User: The target is an Immunity protein 35 domain-containing protein from Corynebacterium.

Target sequence: MIEGITDLRETVAAATGKRVTQFANSAYRFNNHWMIGPAENEPEGSPAYLVTPEGLCLKKTHQDSSEIDAFISHAVEITE

Starting minibinder sequence: NNNNIKGKPAFVIKYYFMGFVQGAKELLEKKYGKENVKLIDSFVSESFKIYREFKKGKIDLKEFEKKLIELAKSVGVDTKEVKKYFDEFVEGVQ

Folding the sequences together gives this model.
Amino acid sequence: MIEGITDLRETVAAATGKRVTQFANSAYRFNNHWMIGPAENEPEGSPAYLVTPEGLCLKKTHQDSSEIDAFISHAVEITE
Amino acid sequence: NNNNIKGKPAFVIKYYFMGFVQGAKELLEKKYGKENVKLIDSFVSESFKIYREFKKGKIDLKEFEKKLIELAKSVGVDTKEVKKYFDEFVEGVQ
């Protein structure tokens, strides 16, 4: 189970092969799922990730904007 | 001025704006052909420069639309179709 934003960033970095610094410093939690976007300085087309309680990372792109928006509208923002 | 429209995170707003850019890019490709990569990439780059001004609060939503329409006009794209994609962006972020 993801225990906080540091754990989340490490989990998505490991799953994607990206560096932890390529992910945002805040994330969104709802229903034991986490949504984390790219760091501010990442390329414009960089994906976001939805992470399940089991740690499965699901890639989300701008084509998923309404789904991402719906998730975030129910979520609590976690910054640390 | 914060980067959130109605409390949406900046990256979500950016993703909706990418929908606008994709629509406008398709208009360019239809008019000039996909092989005109420099023109298409320049339009995309300029669109995101304007978006960054809006995100930083340097221009409001009305000025954001105006600058995007002027950019489209400068490259000869149908401004009514560009406005349609911009209106879809606004509807998404509301």

Model: All structures and binding outcomes here are computer predictions rather than measurements.

User: With the starting binder as the template, what do K8Y and K55R do?

Model: The mutant scores below the template. The binder's K8, in a loop, forms a salt bridge with the target's D69, while K55 in helix 2 has no regular partner. The mutant cannot be placed reliably on the target, so its contacts are unknown. Losing the charge pair is a plausible cause, since tyrosine is neutral. The template stays.

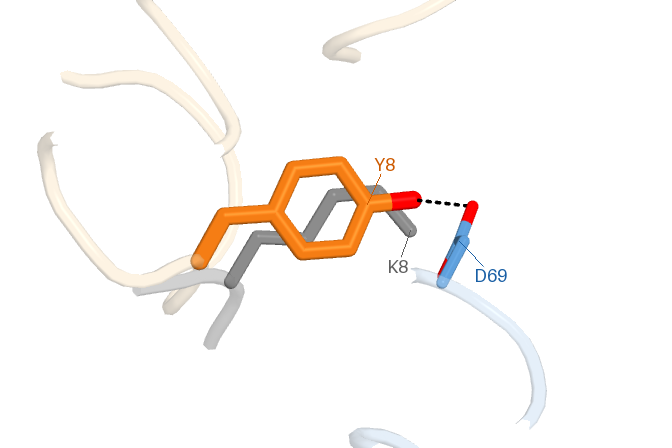
K8Y beside the target's D69, with the old side chain in gray, the new one in orange and target residues in blue. These views use one predicted model apiece and draw its polar contacts as dashes; the text goes by what most predictions agree on, which may be fewer bonds.

User: What about R52N with K55L?

Model: Computed binding is about unchanged. The binder's R52, in helix 2, pairs with the target's E44, and the shorter, neutral asparagine gives up that salt bridge. Position 55 stays clear of the target as either lysine or leucine. The bridge therefore seems dispensable in this setting, but neither mutation is adopted.

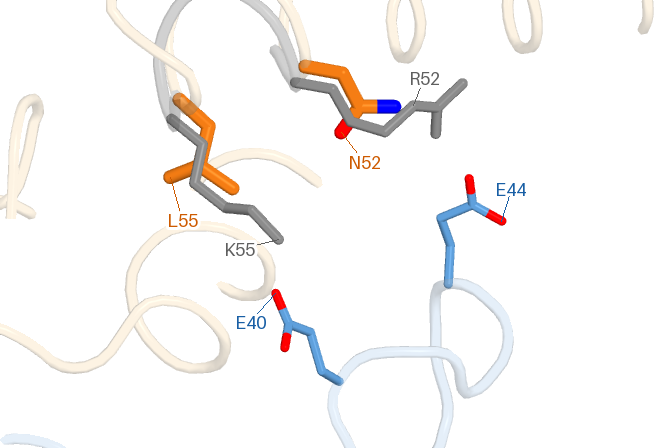
R52N and K55L with the target's E40 and E44.

User: How do F11L and M18E fare in helix 1?

Model: Computed binding goes up sharply. The binder's F11 lies against the target's G37, A48, I68 and I72, and the smaller leucine keeps only G37. The binder's M18 rests on the target's E44, G45 and H62, whereas glutamate stays against H62 and hydrogen bonds to the backbone of G45.

Nearby, the binder's V12 reaches the target's I72, Y15 adds a backbone hydrogen bond to the target's S65, and Q22 meets the target's H62. The binder's K8 and K14 lose their packing against the target's D69 and E44, respectively. The helix may settle better with a smaller side chain at 11 and a polar anchor at 18, though their shares cannot be separated. This mutant becomes the template.

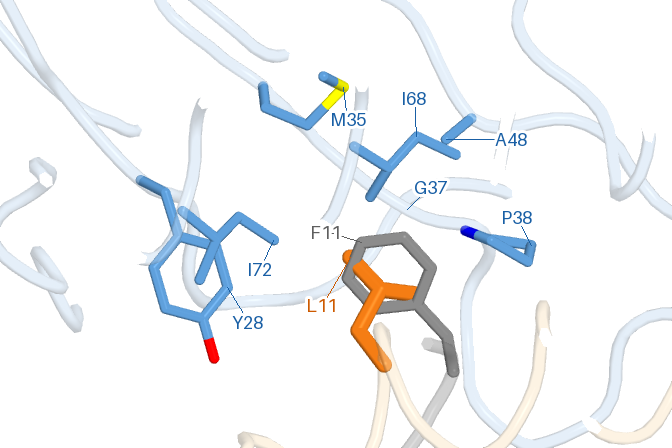
F11L among the target's Y28, M35, G37, P38, A48, I68 and I72.

User: And S47M with G92S?

Model: This mutant scores above the template. Binder position 47, in helix 2, makes no lasting contact with the target before or after, and position 92, in helix 4, only grazes the target's D69 either way. The binder's K8 regains its packing against D69. Direct contacts explain little, though both new residues generally suit helices better than those they replace and might steady the fold. Both are carried forward.

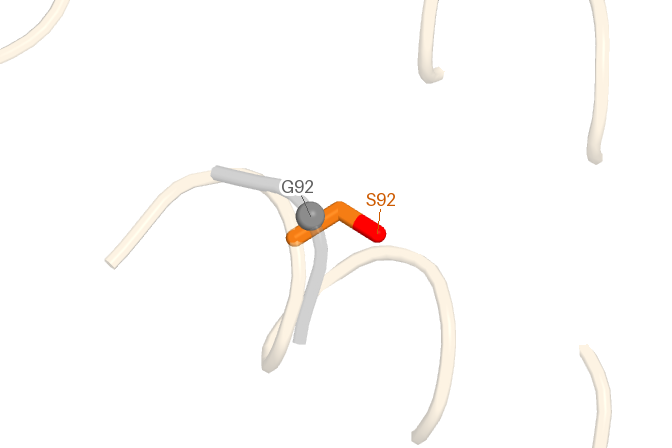
G92S, with no target residue close enough to be drawn.

User: What happens with G19N and F48K?

Model: Computed binding goes down steeply. The binder's G19, in helix 1, just brushes the target's H62. Asparagine leans against that histidine and hydrogen bonds to it, to its backbone and to the target's S65. In helix 2, the binder's K48 lies against the target's E44, as F48 does. The contacts look richer and do not explain the drop, so extra hydrogen bonds alone are a poor guide. The template is unchanged.

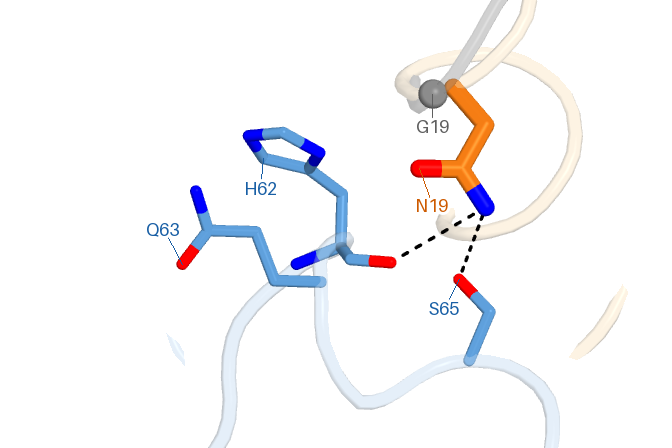
G19N near the target's H62, Q63 and S65.

User: Suppose F48K is paired with L11F instead.

Model: The result scores far below the template. The binder's L11 now sits against the target's Y28 and G37, and F48 against the target's E44, but the mutant has no dependable predicted arrangement. The restored ring at 11 may crowd the interface. However, both mutants carrying F48K fall steeply, so lysine is also a suspect. The template keeps L11 and F48.

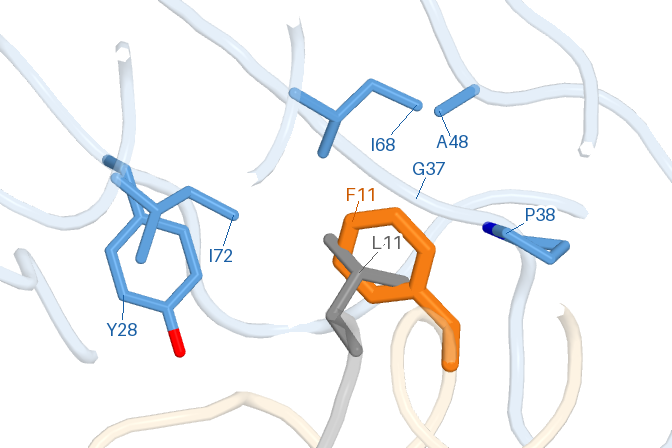
L11F with the target's Y28, G37, P38, A48, I68 and I72.

User: What does K8W with E18Q give?

Model: It gives a large drop in computed binding. In the template, the binder's K8 forms its salt bridge with the target's D69, and E18 holds the backbone of the target's G45 while resting on H62. Where the mutant sits is uncertain. Tryptophan, like tyrosine earlier, cannot supply the positive charge, and glutamine is generally a weaker hydrogen bond acceptor than glutamate. Either could matter, and neither is kept.

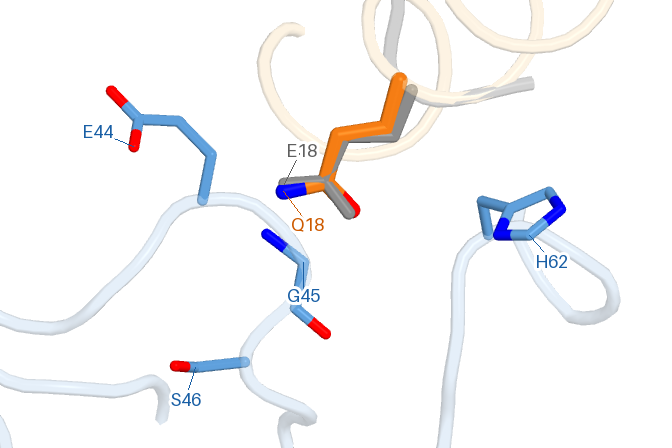
E18Q beside the target's E44, G45, S46 and H62.

User: How about P9Y and Y15L?

Model: That pair lands far below the template. The binder's P9, in the loop before helix 1, touches the target's I72. The binder's Y15 is much more involved: it hydrogen bonds to the backbone of the target's S46 and A48, makes a backbone hydrogen bond with S65, and nestles among P47, A48, T61, H62 and I68. The mutant finds no convincing placement. Leucine has neither the ring nor the hydroxyl, a likely cost, although replacing proline may also disturb the loop. The template stands.

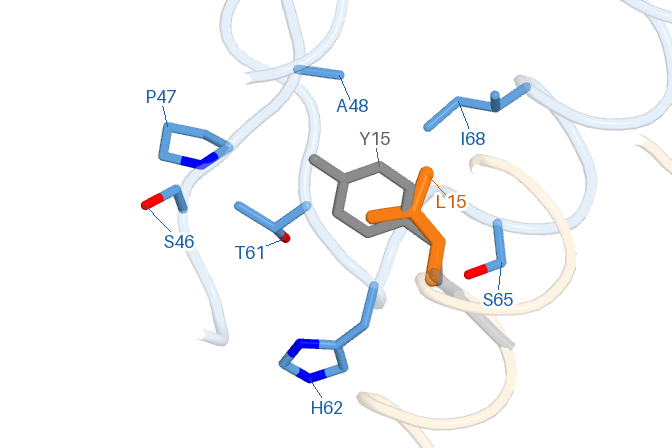
Y15L among the target's S46, P47, A48, T61, H62, S65 and I68.

User: What is the effect of L11V with E18K?

Model: Computed binding falls a long way. The binder's L11 contacts the target's Y28 and G37, and E18 the target's G45 and H62, while the mutant's contacts cannot be predicted with confidence. Valine may be too short to fill leucine's place, and a lysine side chain cannot accept a hydrogen bond from the target's backbone. Both mutations are set aside.

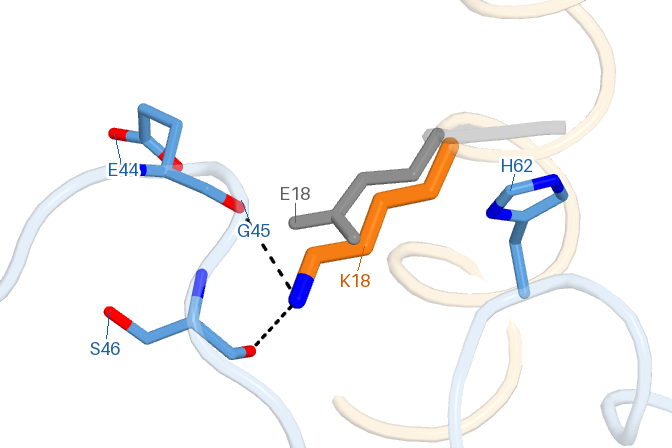
E18K with the target's E44, G45, S46 and H62.

User: And P9V together with V12I?

Model: The mutant scores well below the template, a large loss. Valine at binder position 9 touches the target's I72 just as proline does. In helix 1, the binder's V12 lies against the target's D69 and I72, whereas isoleucine keeps D69, leaves I72 and meets S65 and I68. The larger side chain might shift the fit between the helices, or the loop might need proline's rigidity. The template is retained.

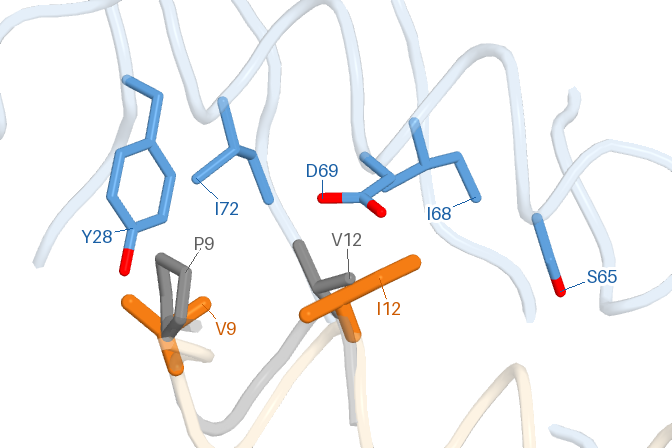
V12I and P9V with the target's Y28, S65, I68, D69 and I72.

User: What do Y16V and F48N do?

Model: Computed binding goes down. The binder's Y16, in helix 1, covers the target's S65 and D69 and hydrogen bonds to D69, while valine only skims S65. The binder's N48 still meets the target's E44, as F48 does. The binder's Y15 also loses its backbone hydrogen bond to the target's S65. New contacts from the binder's P9 and K14, to the target's Y28 and P38 respectively, evidently do not compensate. The lost hydrogen bonds are a reasonable explanation, and the template stays.

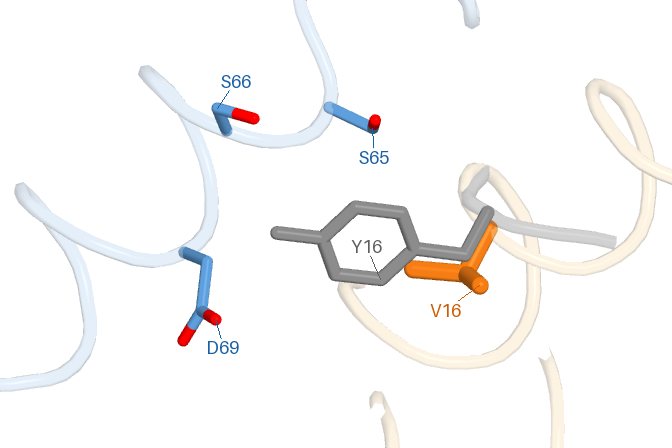
Y16V beside the target's S65, S66 and D69.

User: How does Y15E with R52Q compare?

Model: It scores far below the template. The binder's Y15 normally fills the site around the target's A48, T61, H62 and I68, and R52 pairs with the target's E44. No trustworthy arrangement emerges for the mutant. Since an earlier mutant gives up the R52 bridge at little cost, the likelier problem is putting a charged glutamate where the aromatic ring fits. Neither mutation is taken up.

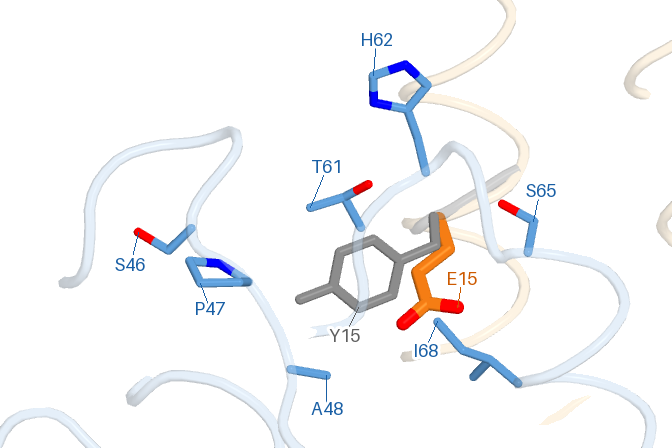
Y15E, laid onto the template's pose, with the target's S46, P47, A48, T61, H62, S65 and I68.

User: What if the mutations are Y15N and Y16H?

Model: Computed binding drops heavily. The binder's Y15 bonds to the backbone of the target's S46 and A48, and Y16 to the target's D69, but the mutant's position on the target is unresolved. Asparagine and histidine can both form hydrogen bonds, yet they are shorter than tyrosine and probably cannot reach the same partners or cover as much surface. Both tyrosines remain in the template.

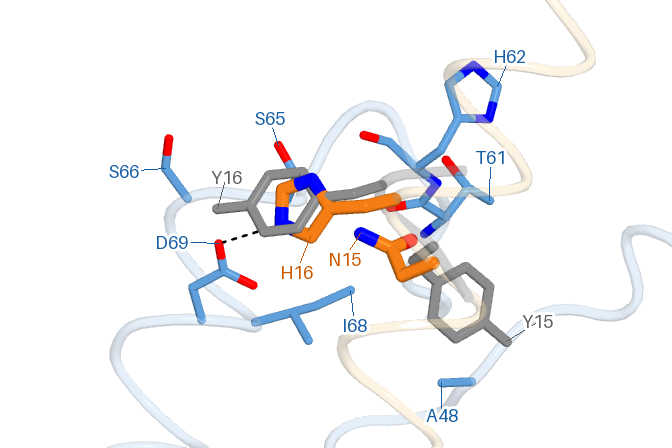
Y15N and Y16H with the target's A48, T61, H62, S65, S66, I68 and D69.

User: What about V12A and F48Y?

Model: Together they score far below the template. Alanine at binder position 12 keeps valine's contact with the target's D69 but loses I72. The binder's Y48 rests against the target's E44 like F48, and the binder's E18 loses its hydrogen bond to the backbone of the target's G45. Both alanine and isoleucine at 12 give up I72, which suggests that valine has the fitting size, though neither is tested alone. The template does not change.

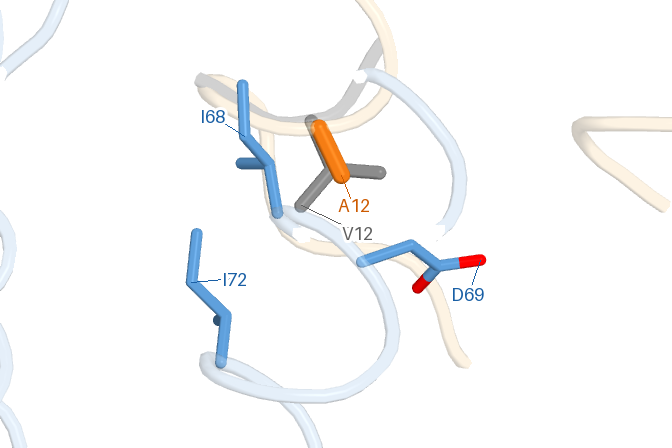
V12A near the target's I68, D69 and I72.

User: How do G7L and A10K turn out?

Model: Computed binding goes up. Neither binder position 7, in the loop, nor position 10, in helix 1, holds a persistent contact with the target before or after. The gains appear elsewhere: the binder's K14 meets the target's P38, and K55 forms a salt bridge with the target's E40. The effect looks indirect, perhaps from a less flexible loop or added positive charge near an acidic surface. This mutant is the new template.

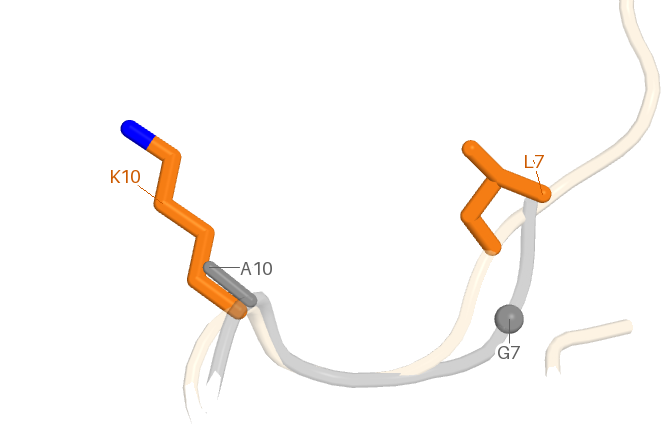
G7L and A10K, with no target residue near enough to be drawn.

User: What comes of P9M with G19S?

Model: The mutant scores far below the template. The binder's P9 rests against the target's I72, and G19 lightly touches the target's H62, while the prediction gives the mutant no settled position. Every mutant replacing either residue has fallen sharply, always alongside another mutation. Proline may shape the loop and glycine may allow a close approach, so both stay.

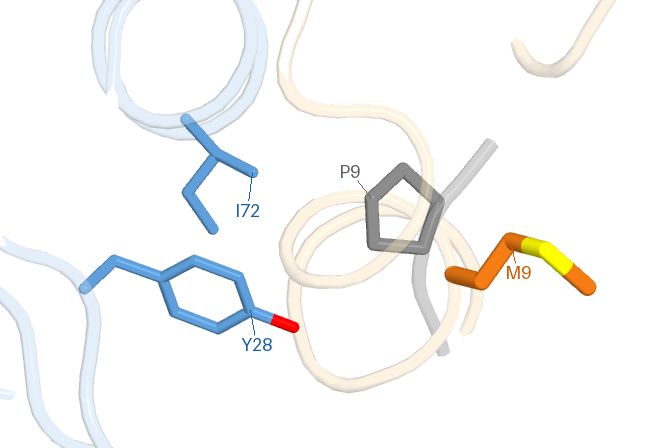
P9M, overlaid on the template's pose, with the target's Y28 and I72.

User: And L11S with E18D?

Model: Computed binding goes down by a wide margin. In this template, the binder's L11 contacts the target's Y28, G37 and I72. The binder's E18 bonds to the backbone of the target's G45 and touches H62, despite the like charge of the target's E44 nearby. The mutant cannot be positioned with any certainty. Serine removes most of the nonpolar surface, and aspartate keeps the charge but may lack the reach. Neither is carried forward.

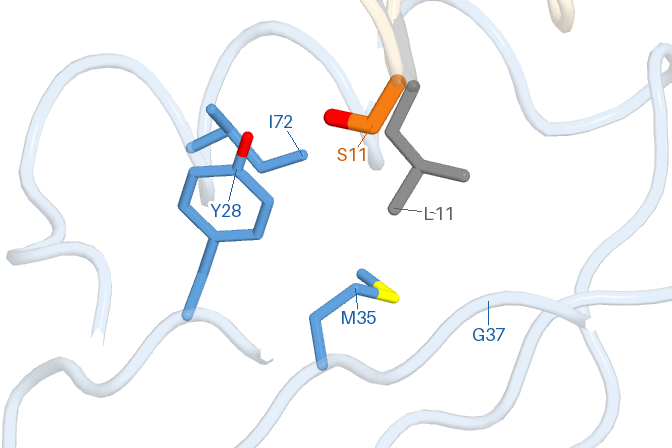
L11S, overlaid on the template's pose, with the target's Y28, M35, G37 and I72.

User: Which design is best overall?

Model: It is the template carrying G7L, A10K, F11L, M18E, S47M and G92S, which scores far above the start and has a confidently predicted interface.

Its sequence is: NNNNIKLKPKLVIKYYFEGFVQGAKELLEKKYGKENVKLIDSFVSEMFKIYREFKKGKIDLKEFEKKLIELAKSVGVDTKEVKKYFDEFVESVQ

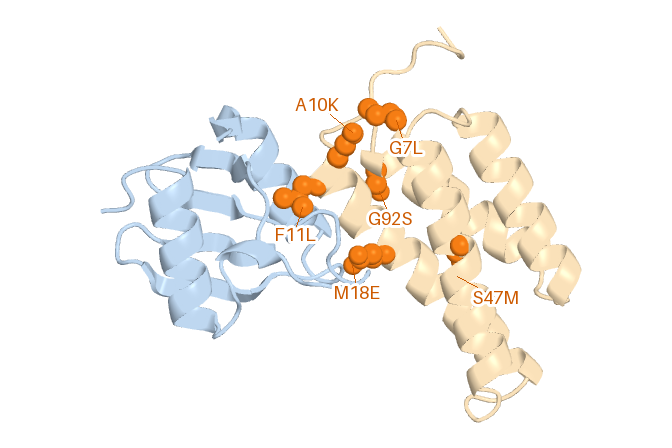
The whole final complex, with the target in pale blue, the binder in pale orange and side chains that differ from the start as orange spheres.

User: What does this target want from a binder?

Model: The predictions favor an interface carried by the binder's helix 1, although paired mutations leave individual roles inferred. At its center, tyrosine at 15 offers a ring for the target's P47, A48, T61, H62 and I68, plus hydrogen bonds to the backbone of S46 and A48. Tyrosine at 16 bonds to the target's D69. Leucine at 11, valine at 12 and proline at 9 provide modestly sized nonpolar surfaces around the target's I72, and glutamate at 18 reaches the backbone of the target's G45.

Around that center, the predictions favor lysine at 8 for the target's D69, glycine at 19, and phenylalanine at 48 beside the target's E44. The binder's K14 meets the target's P38 and S46 backbone. The binder's R52 and K55 pair with the target's E44 and E40, though the R52 bridge seems optional.

The changes to avoid, by these predictions, are replacing either tyrosine, resizing positions 11 and 12, altering the charge or length at 18, putting an aromatic residue at 8, and substituting P9, G19 or F48.